# Reading a nanobody interface on a bacterial cupin

The nanobody covers a patch of strands and loops on its target, a bacterial Cupin type-2 domain-containing protein. This surface mixes charged, aliphatic and aromatic side chains.

Target sequence: MQTGHLLTPLPPAGPDEALDTLLARGGVRIERIVSFGQASPEGFWYDQAEDEFVVLLSGAATLRFDDGREVQLTPGVWVDIPAHCRHRVEATAAGEPTVWLAVFWPAEAGEAEADQTDRTT

Starting nanobody: DVQLVESGGGLVQAGGSLRLSCAASGFTSRFIYEYWGRQAPGKGREWVSDILLDQGSIYYASSVKGRFTISRDNAKNTLYLQMNNLKPEDTALYYCVKIFRLAWRQNLTVWGQGTQVTVSS

Predicted structure:
Amino acid sequence: MQTGHLLTPLPPAGPDEALDTLLARGGVRIERIVSFGQASPEGFWYDQAEDEFVVLLSGAATLRFDDGREVQLTPGVWVDIPAHCRHRVEATAAGEPTVWLAVFWPAEAGEAEADQTDRTT
Amino acid sequence: DVQLVESGGGLVQAGGSLRLSCAASGFTSRFIYEYWGRQAPGKGREWVSDILLDQGSIYYASSVKGRFTISRDNAKNTLYLQMNNLKPEDTALYYCVKIFRLAWRQNLTVWGQGTQVTVSS
């Protein structure tokens, strides 16, 4: 049995987001992500093989989807991101940490295409 | 690009043993989570055993606990599944899945093609 706190302590701010895998079992992963003002680089889009549920716990963020929709995240807002649903992080709060909790699990059978690396083979 | 190659499957009598291997080729980044699954004829995918690499946590499905052992050779980036006391119910296509971190919190999931294990009575 393990316990922890998602909001304290936080890692020190750095040039990259801090990612911690809290739990992985049965094909499911749970991660804490801490952003310190980072956003997706220009031209970058997530196109992942896993389904994702993500909730913002602290701070603020904006997600952009390739159909043009944006979702404004404040604490408590969650988003369901199916496999291969292209998205990017447009912004995270400046001047305070943004804490996300993300849950990933395998897509349905027949949707198990690998991520972008398989496309380069 | 990253490819997974499973080996070690085959036909074996009940009570026998097999050792499966899953080697990664291509570039090697930080692997974070690896697991074995299986799919019996006419059935859905079943998770078998996994390892969370940074914590060293290992788990087994109840149907294989005590008979199967997952392990890893870190120098070769090769995942193993030692299967002892095999039963006809273990007959399935066994596949490995590896998840690793790319730059900018991108996770890649790579699936092997699988290796057939057939257990005769």
């Amino acid at each position: 049995m393990q316990t922890g706190h998602l909001l304290t302590p936080l890692p020190p701010a750095g040039p990259d987001e801090a990612l911690d895998t809290l739990l992985a079992r049965g094909g499911v992963r749970i991660e804490r992500i801490v952003s310190f003002g980072q956003a997706s680089p220009e031209g970058f889009w997530y196109d992942q093989a896993e389904d994702e549920f993500v909730v913002l716990l602290s701070g603020a963020a904006t997600l952009r989807f390739d159909d043009g929709r944006e979702v404004q995240l404040t604490p408590g807002v969650w988003v369901d991101i199916p496999a291969h649903c292209r998205h990017r992080v447009e912004a995270t709060a400046a001047g305070e940490p943004t804490v996300w909790l993300a849950v990933f699990w395998p897509a349905e059978a027949g949707e198990a295409e690998a991520d972008q690396t398989d496309r380069t083979t | 690009d990253v490819q997974l190659v499973e080996s070690g499957g085959g036909l074996v009598q009940a009570g026998g043993s097999l050792r499966l291997s899953c080697a990664a080729s291509g570039f090697t980044s930080r692997f974070i989570y690896e697991y074995w699954g299986r799919q019996a004829p006419g059935k859905g995918r079943e998770w078998v055993s996994d390892i969370l690499l940074d914590q060293g946590s290992i788990y087994y499905a109840s149907s294989v606990k005590g008979r199967f052992t997952i392990s890893r050779d870190n120098a070769k980036n090769t995942l193993y599944l030692q299967m002892n006391n095999l039963k006809p119910e273990d007959t399935a296509l066994y596949y490995c899945v590896k998840i690793f971190r790319l730059a900018w919190r991108q996770n890649l999931t790579v699936w092997g093609q699988g290796t057939q294990v057939t257990v005769s009575s």

All structures and binding changes here are computed, not measured. Numbering runs sequentially along each chain, without an antibody scheme. Each candidate is compared with its parent, the best design so far.

## Candidate 1

Which direction does binding move with Y to L at position 35 and R to L at position 101?

Prediction: Sharply downward. In the parent, binder Y35 rests on target G27, while binder R101 touches target L19 and forms a salt bridge with E31. The candidate has no reliable pose. Leucine cannot pair charges, though either substitution could be responsible.

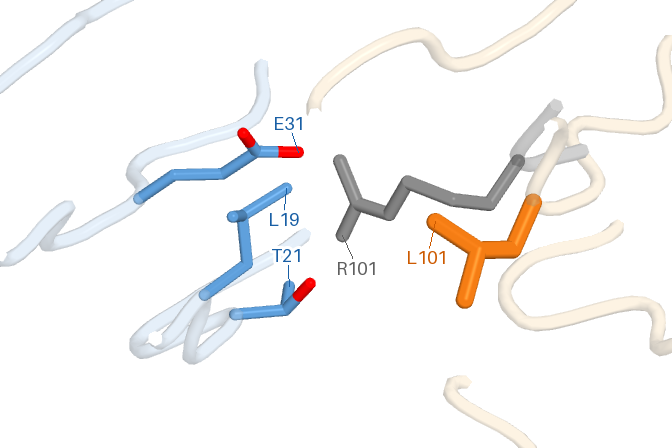
R to L at position 101, with the old side chain gray, the new one orange, and target L19, T21 and E31 blue. The close-ups each come from a single predicted structure, whose polar contacts are dashed; the text follows the consensus of the predictions, so the two can differ.

## Candidate 2

What happens to binding with T to V at position 109?

Prediction: It likely goes up, and this becomes the parent. Threonine makes backbone hydrogen bonds with target D115; valine instead nestles against target A49 and E50. Replacing a hydroxyl with a methyl probably suits their nonpolar atoms.

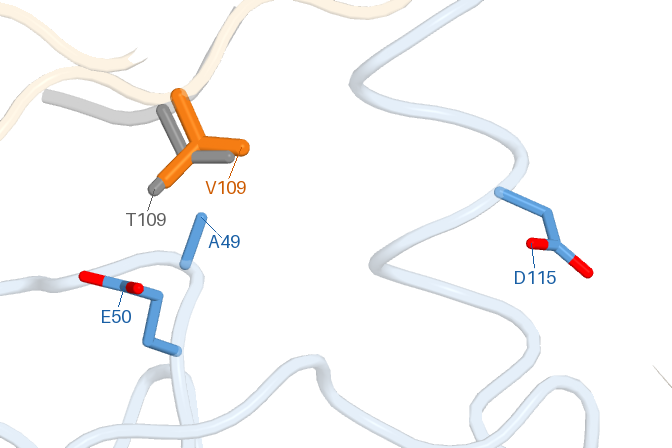
T to V at position 109, with target A49, E50 and D115.

## Candidate 3

If we change V to Y at position 109, do we lose affinity?

Prediction: Yes, modelled affinity falls steeply. Tyrosine touches target E50 but loses A49, the nanobody shifts, and binder Q106 leaves target Y46. The ring appears too bulky here, and valine stays.

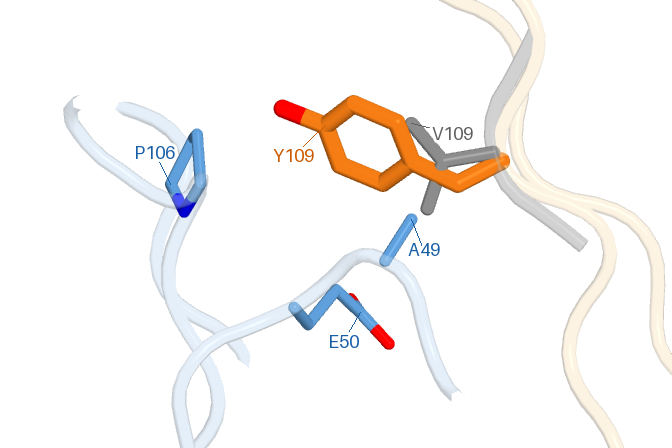
V to Y at position 109, with target A49, E50 and P106.

## Candidate 4

Should I prioritize R to G at position 105 with Q to S at position 106?

Prediction: No particular reason; expected binding is about unchanged, so the parent stays. Glycine gives up arginine's salt bridge to target E17 and packing against I33 and Y46, and only grazes L19. Serine keeps target Y46 but loses F44, and the pose moves. The lost contacts may contribute little overall.

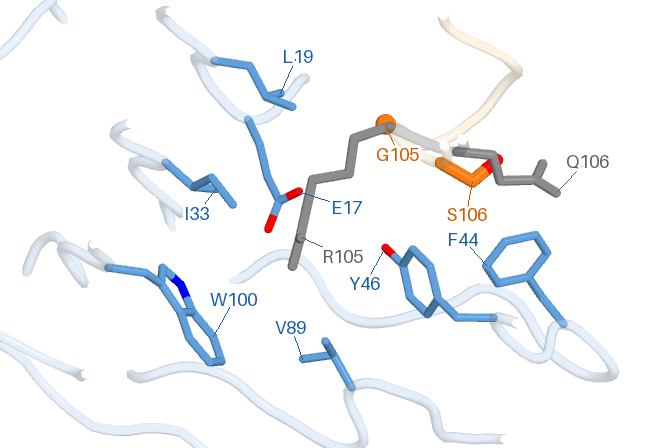
R to G at position 105 and Q to S at position 106, with target E17, L19, F44 and Y46.

## Candidate 5

What do Y to F at position 35 and R to A at position 101 do to binding?

Prediction: They impair it severely, leaving no dependable pose. Phenylalanine removes the hydroxyl from the ring that meets target G27, and alanine cannot bridge to target E31. The missing charge is a plausible but unisolated cause.

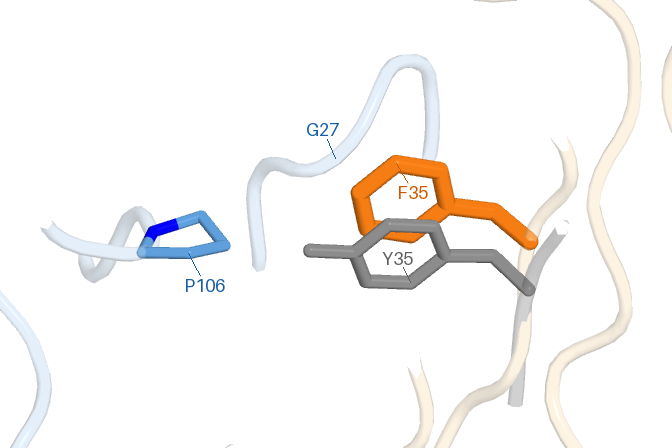
Y to F at position 35, with target G27 and P106.

## Candidate 6

Which way does binding move with Y to N at position 33 and L to H at position 52?

Prediction: Far downward, and the binder's placement becomes uncertain. The parent's Y33 lies against target A24, G27 and R29 and hydrogen-bonds to the backbone of G26 and G27. Its L52 covers target T21 and A24. More polar replacements probably disrupt this fit.

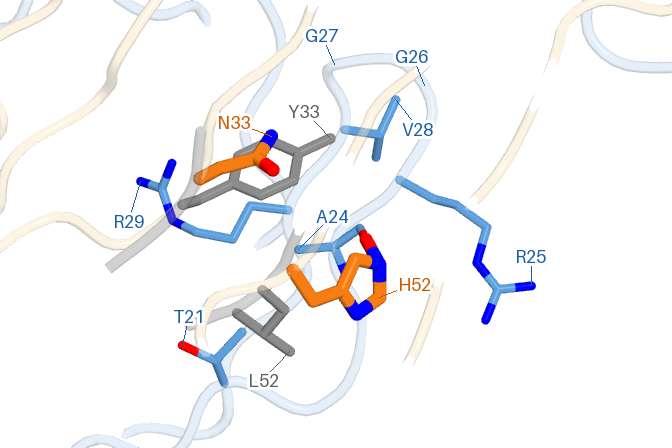
Y to N at position 33 and L to H at position 52, with target T21, A24, G26, G27 and R29.

## Candidate 7

What happens to binding with I to Y at position 32 and Q to L at position 55?

Prediction: It likely goes down. Tyrosine retains isoleucine's contact with target R29 and adds hydrogen bonds to R29 and E31. Leucine loses glutamine's hydrogen bond to the target T21 backbone, merely brushing T21 and L22. New hydrogen bonds need not bring a net gain.

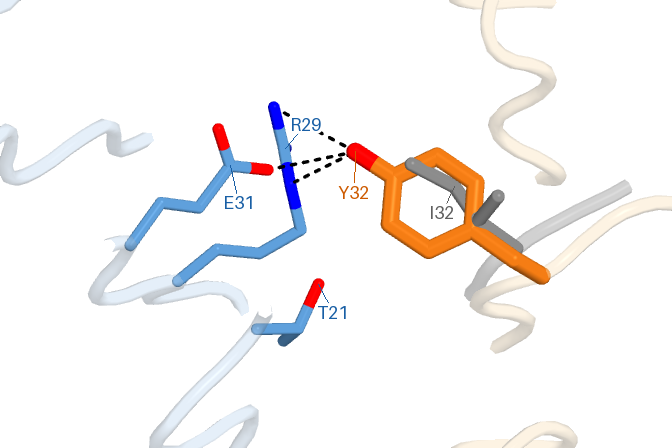
I to Y at position 32, with target T21, R29 and E31.

## Candidate 8

If we change R to N at position 105 and V to K at position 109, do we lose affinity?

Prediction: Yes, computed affinity drops greatly, with no trustworthy pose. Candidate 4 tolerates losing arginine's bridge to target E17, so suspicion falls on lysine, long and charged where valine fits against target A49 and E50.

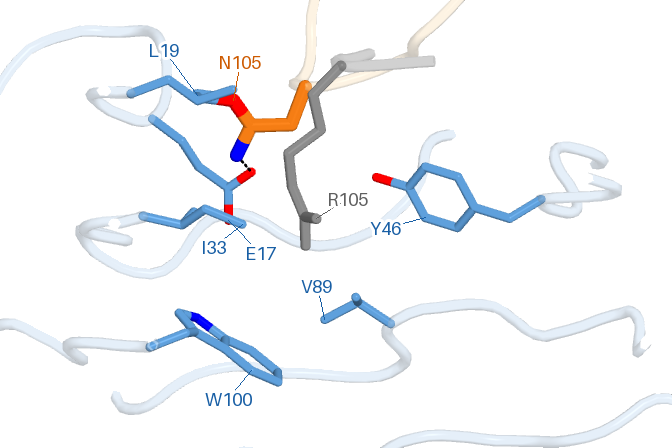
R to N at position 105, with target E17, L19, I33 and Y46.

## Candidate 9

Should I prioritize R to Y at position 101 with V to Y at position 109?

Prediction: No; expected binding falls sharply, and no clear pose emerges. The arginine that pairs with target E31 is gone, as is the valine against target A49. Tyrosine at 109 is already costly alone, so position 101's share is unknown.

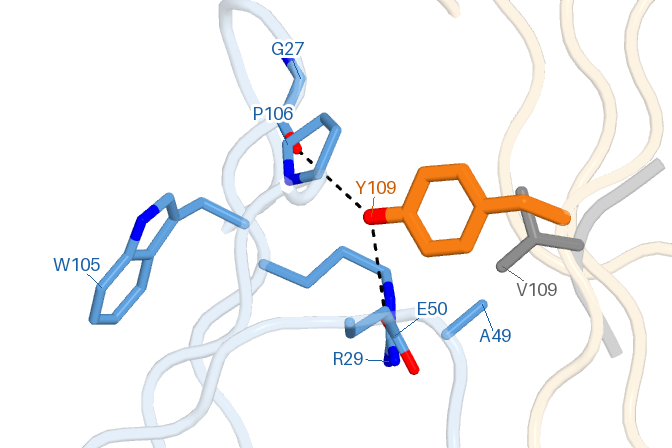
V to Y at position 109, with target A49, E50, W105 and P106.

## Candidate 10

What do W to G at position 104 and R to G at position 105 do to binding?

Prediction: They impair it. Binder position 104 loses its packing against target P41 and F44 and its backbone hydrogen bond to Y46, while binder G105 just skims target L19. Since candidate 4 tolerates G105, the missing ring is the likelier cause.

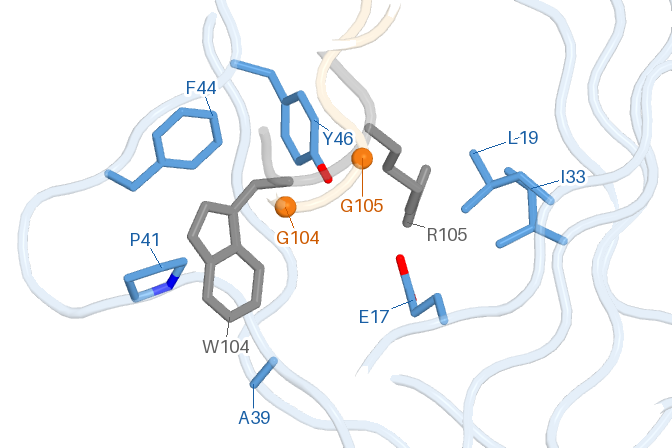
W to G at position 104 and R to G at position 105, with target E17, L19, P41, F44 and Y46.

## Candidate 11

Which direction does binding move with I to E at position 32 and Q to R at position 106?

Prediction: Downward. Glutamate trades packing against target R29 for a hydrogen bond to T21, but sits near target E31, where like charges may repel. Arginine keeps glutamine's contacts with target F44 and Y46, and binder Y33 gains one with target R25.

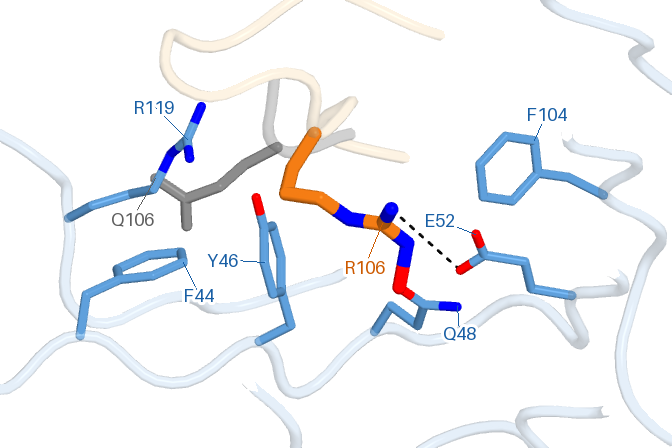
Q to R at position 106, with target F44 and Y46.

## Candidate 12

What happens to binding with D to S at position 54 and W to Y at position 104?

Prediction: It likely goes up, and both substitutions carry forward. Tyrosine preserves tryptophan's contacts with target P41, F44 and Y46. Serine lightly touches target T21, whereas aspartate has no stable contact. Hydrogen bonds gained elsewhere may help: binder Q55 to the target L22 backbone, and binder R105 to target Y46.

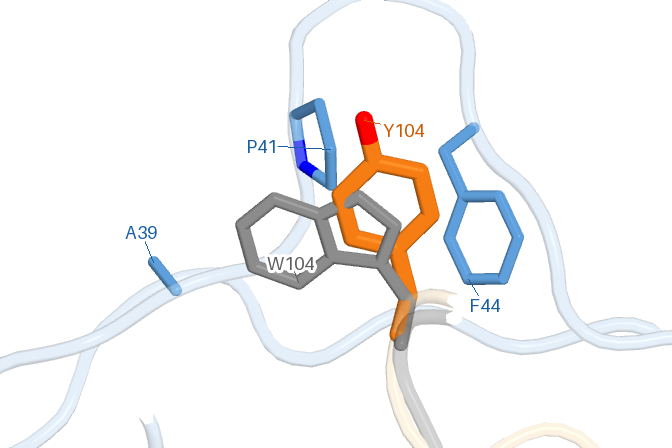
W to Y at position 104, with target A39, P41 and F44.

## Candidate 13

If we change D to A at position 50 and R to K at position 101, do we lose affinity?

Prediction: Yes, modelled affinity plunges, and the pose is unresolved. The parent's D50 touches target R25 and hydrogen-bonds to the G26 backbone, a bond alanine's side chain cannot make. Lysine stays positive but may meet target E31 less well than arginine. Either could matter.

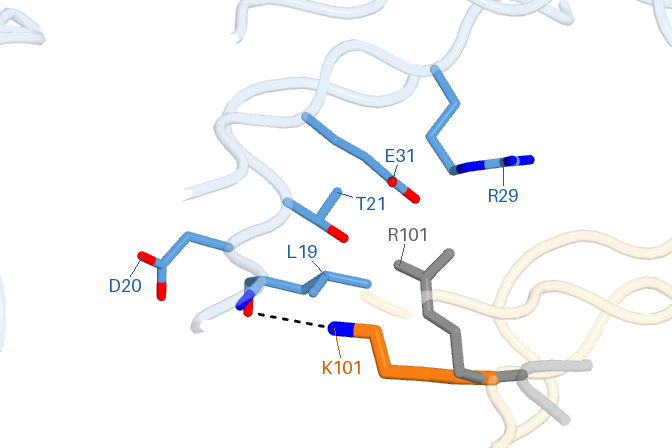
R to K at position 101, with target L19, R29 and E31.

## Candidate 14

Should I prioritize R to G at position 105 with N to S at position 107?

Prediction: Yes; expected binding rises, making this the parent. Serine hydrogen-bonds to target R29, which asparagine only grazes, and binder I32 moves from target R29 to T21. Glycine sheds most of arginine's contacts, including the bridge to target E17. Serine's bond may explain the gain, though it is not tested alone.

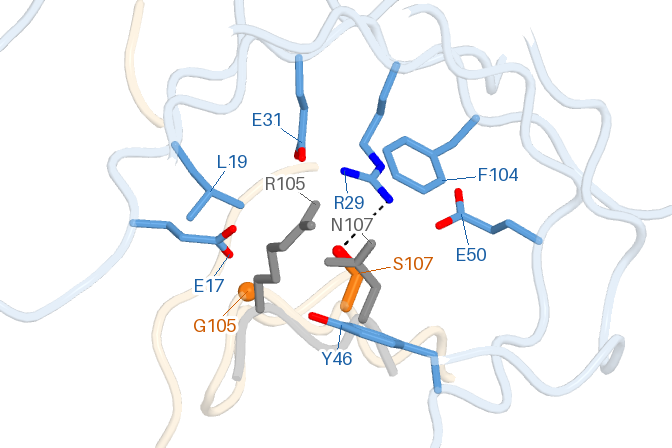
R to G at position 105 and N to S at position 107, with target E17, L19, R29 and Y46.

## Candidate 15

What do Y to L at position 104 and Q to F at position 106 do to binding?

Prediction: They impair it greatly. Leucine holds none of tyrosine's contacts with target P41, F44 and Y46, whereas phenylalanine, like glutamine, meets target F44 and Y46. This points toward position 104 without clearing position 106.

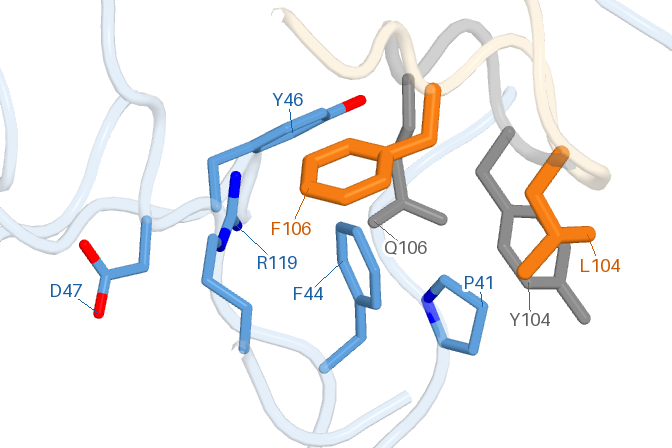
Y to L at position 104 and Q to F at position 106, with target P41, F44 and Y46.

## Candidate 16

Which way does binding move with I to V at position 32 and L to I at position 52?

Prediction: Steeply downward, without a credible pose. The parent's I32 touches target T21, and its L52 covers target T21, L23 and A24. Exact shape may matter, but these contacts do not explain so large a loss.

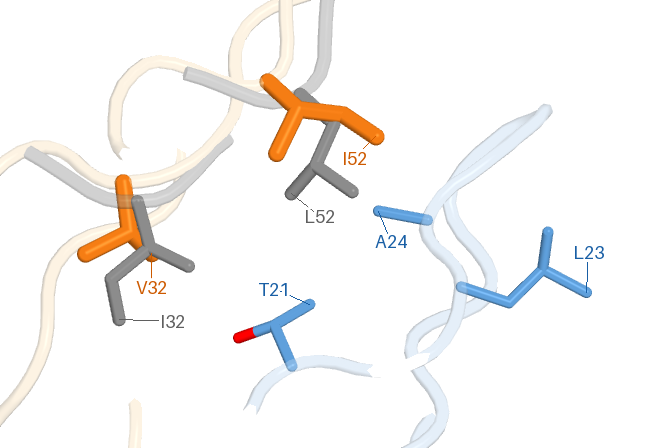
I to V at position 32 and L to I at position 52, with target T21, L23 and A24.

## The resulting design

Candidate 14 is the best overall, with far better predicted binding than the start. It carries D to S at position 54, W to Y at 104, R to G at 105, N to S at 107 and T to V at 109.

Final sequence: DVQLVESGGGLVQAGGSLRLSCAASGFTSRFIYEYWGRQAPGKGREWVSDILLSQGSIYYASSVKGRFTISRDNAKNTLYLQMNNLKPEDTALYYCVKIFRLAYGQSLVVWGQGTQVTVSS

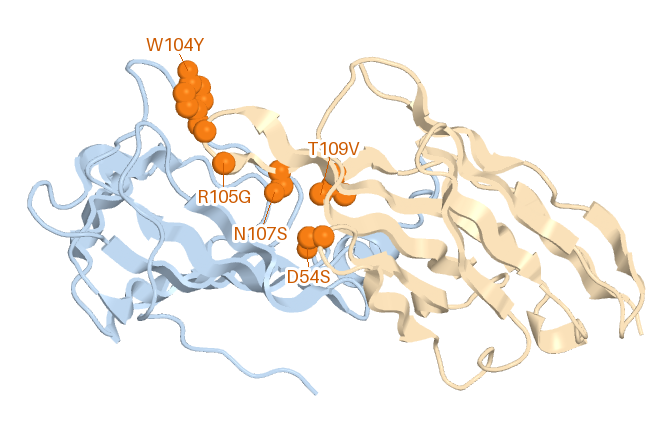
The whole final complex, with the target pale blue, the binder pale orange and side chains that differ from the start as orange spheres.

## What this target wants

The predictions favor a compact nonpolar side chain at binder position 109, against target A49 and E50. Only this position is varied alone, so the other preferences are inferred from pairs.

Along the target's strands and their connecting turn, the favored binder keeps aromatic Y33 and Y35, aliphatic I32 and L52, and polar D50 and Q55 for hydrogen bonds to the target backbone. It pairs R101 with target E31 and offers small, polar S107 to target R29. An aromatic ring at binder position 104 covers target P41 and F44, while binder position 105 can do without a side chain.

The predictions argue against bulk at binder position 109, negative charge at 32, losing the ring at 104, and replacing R101 or L52, even with close chemical relatives.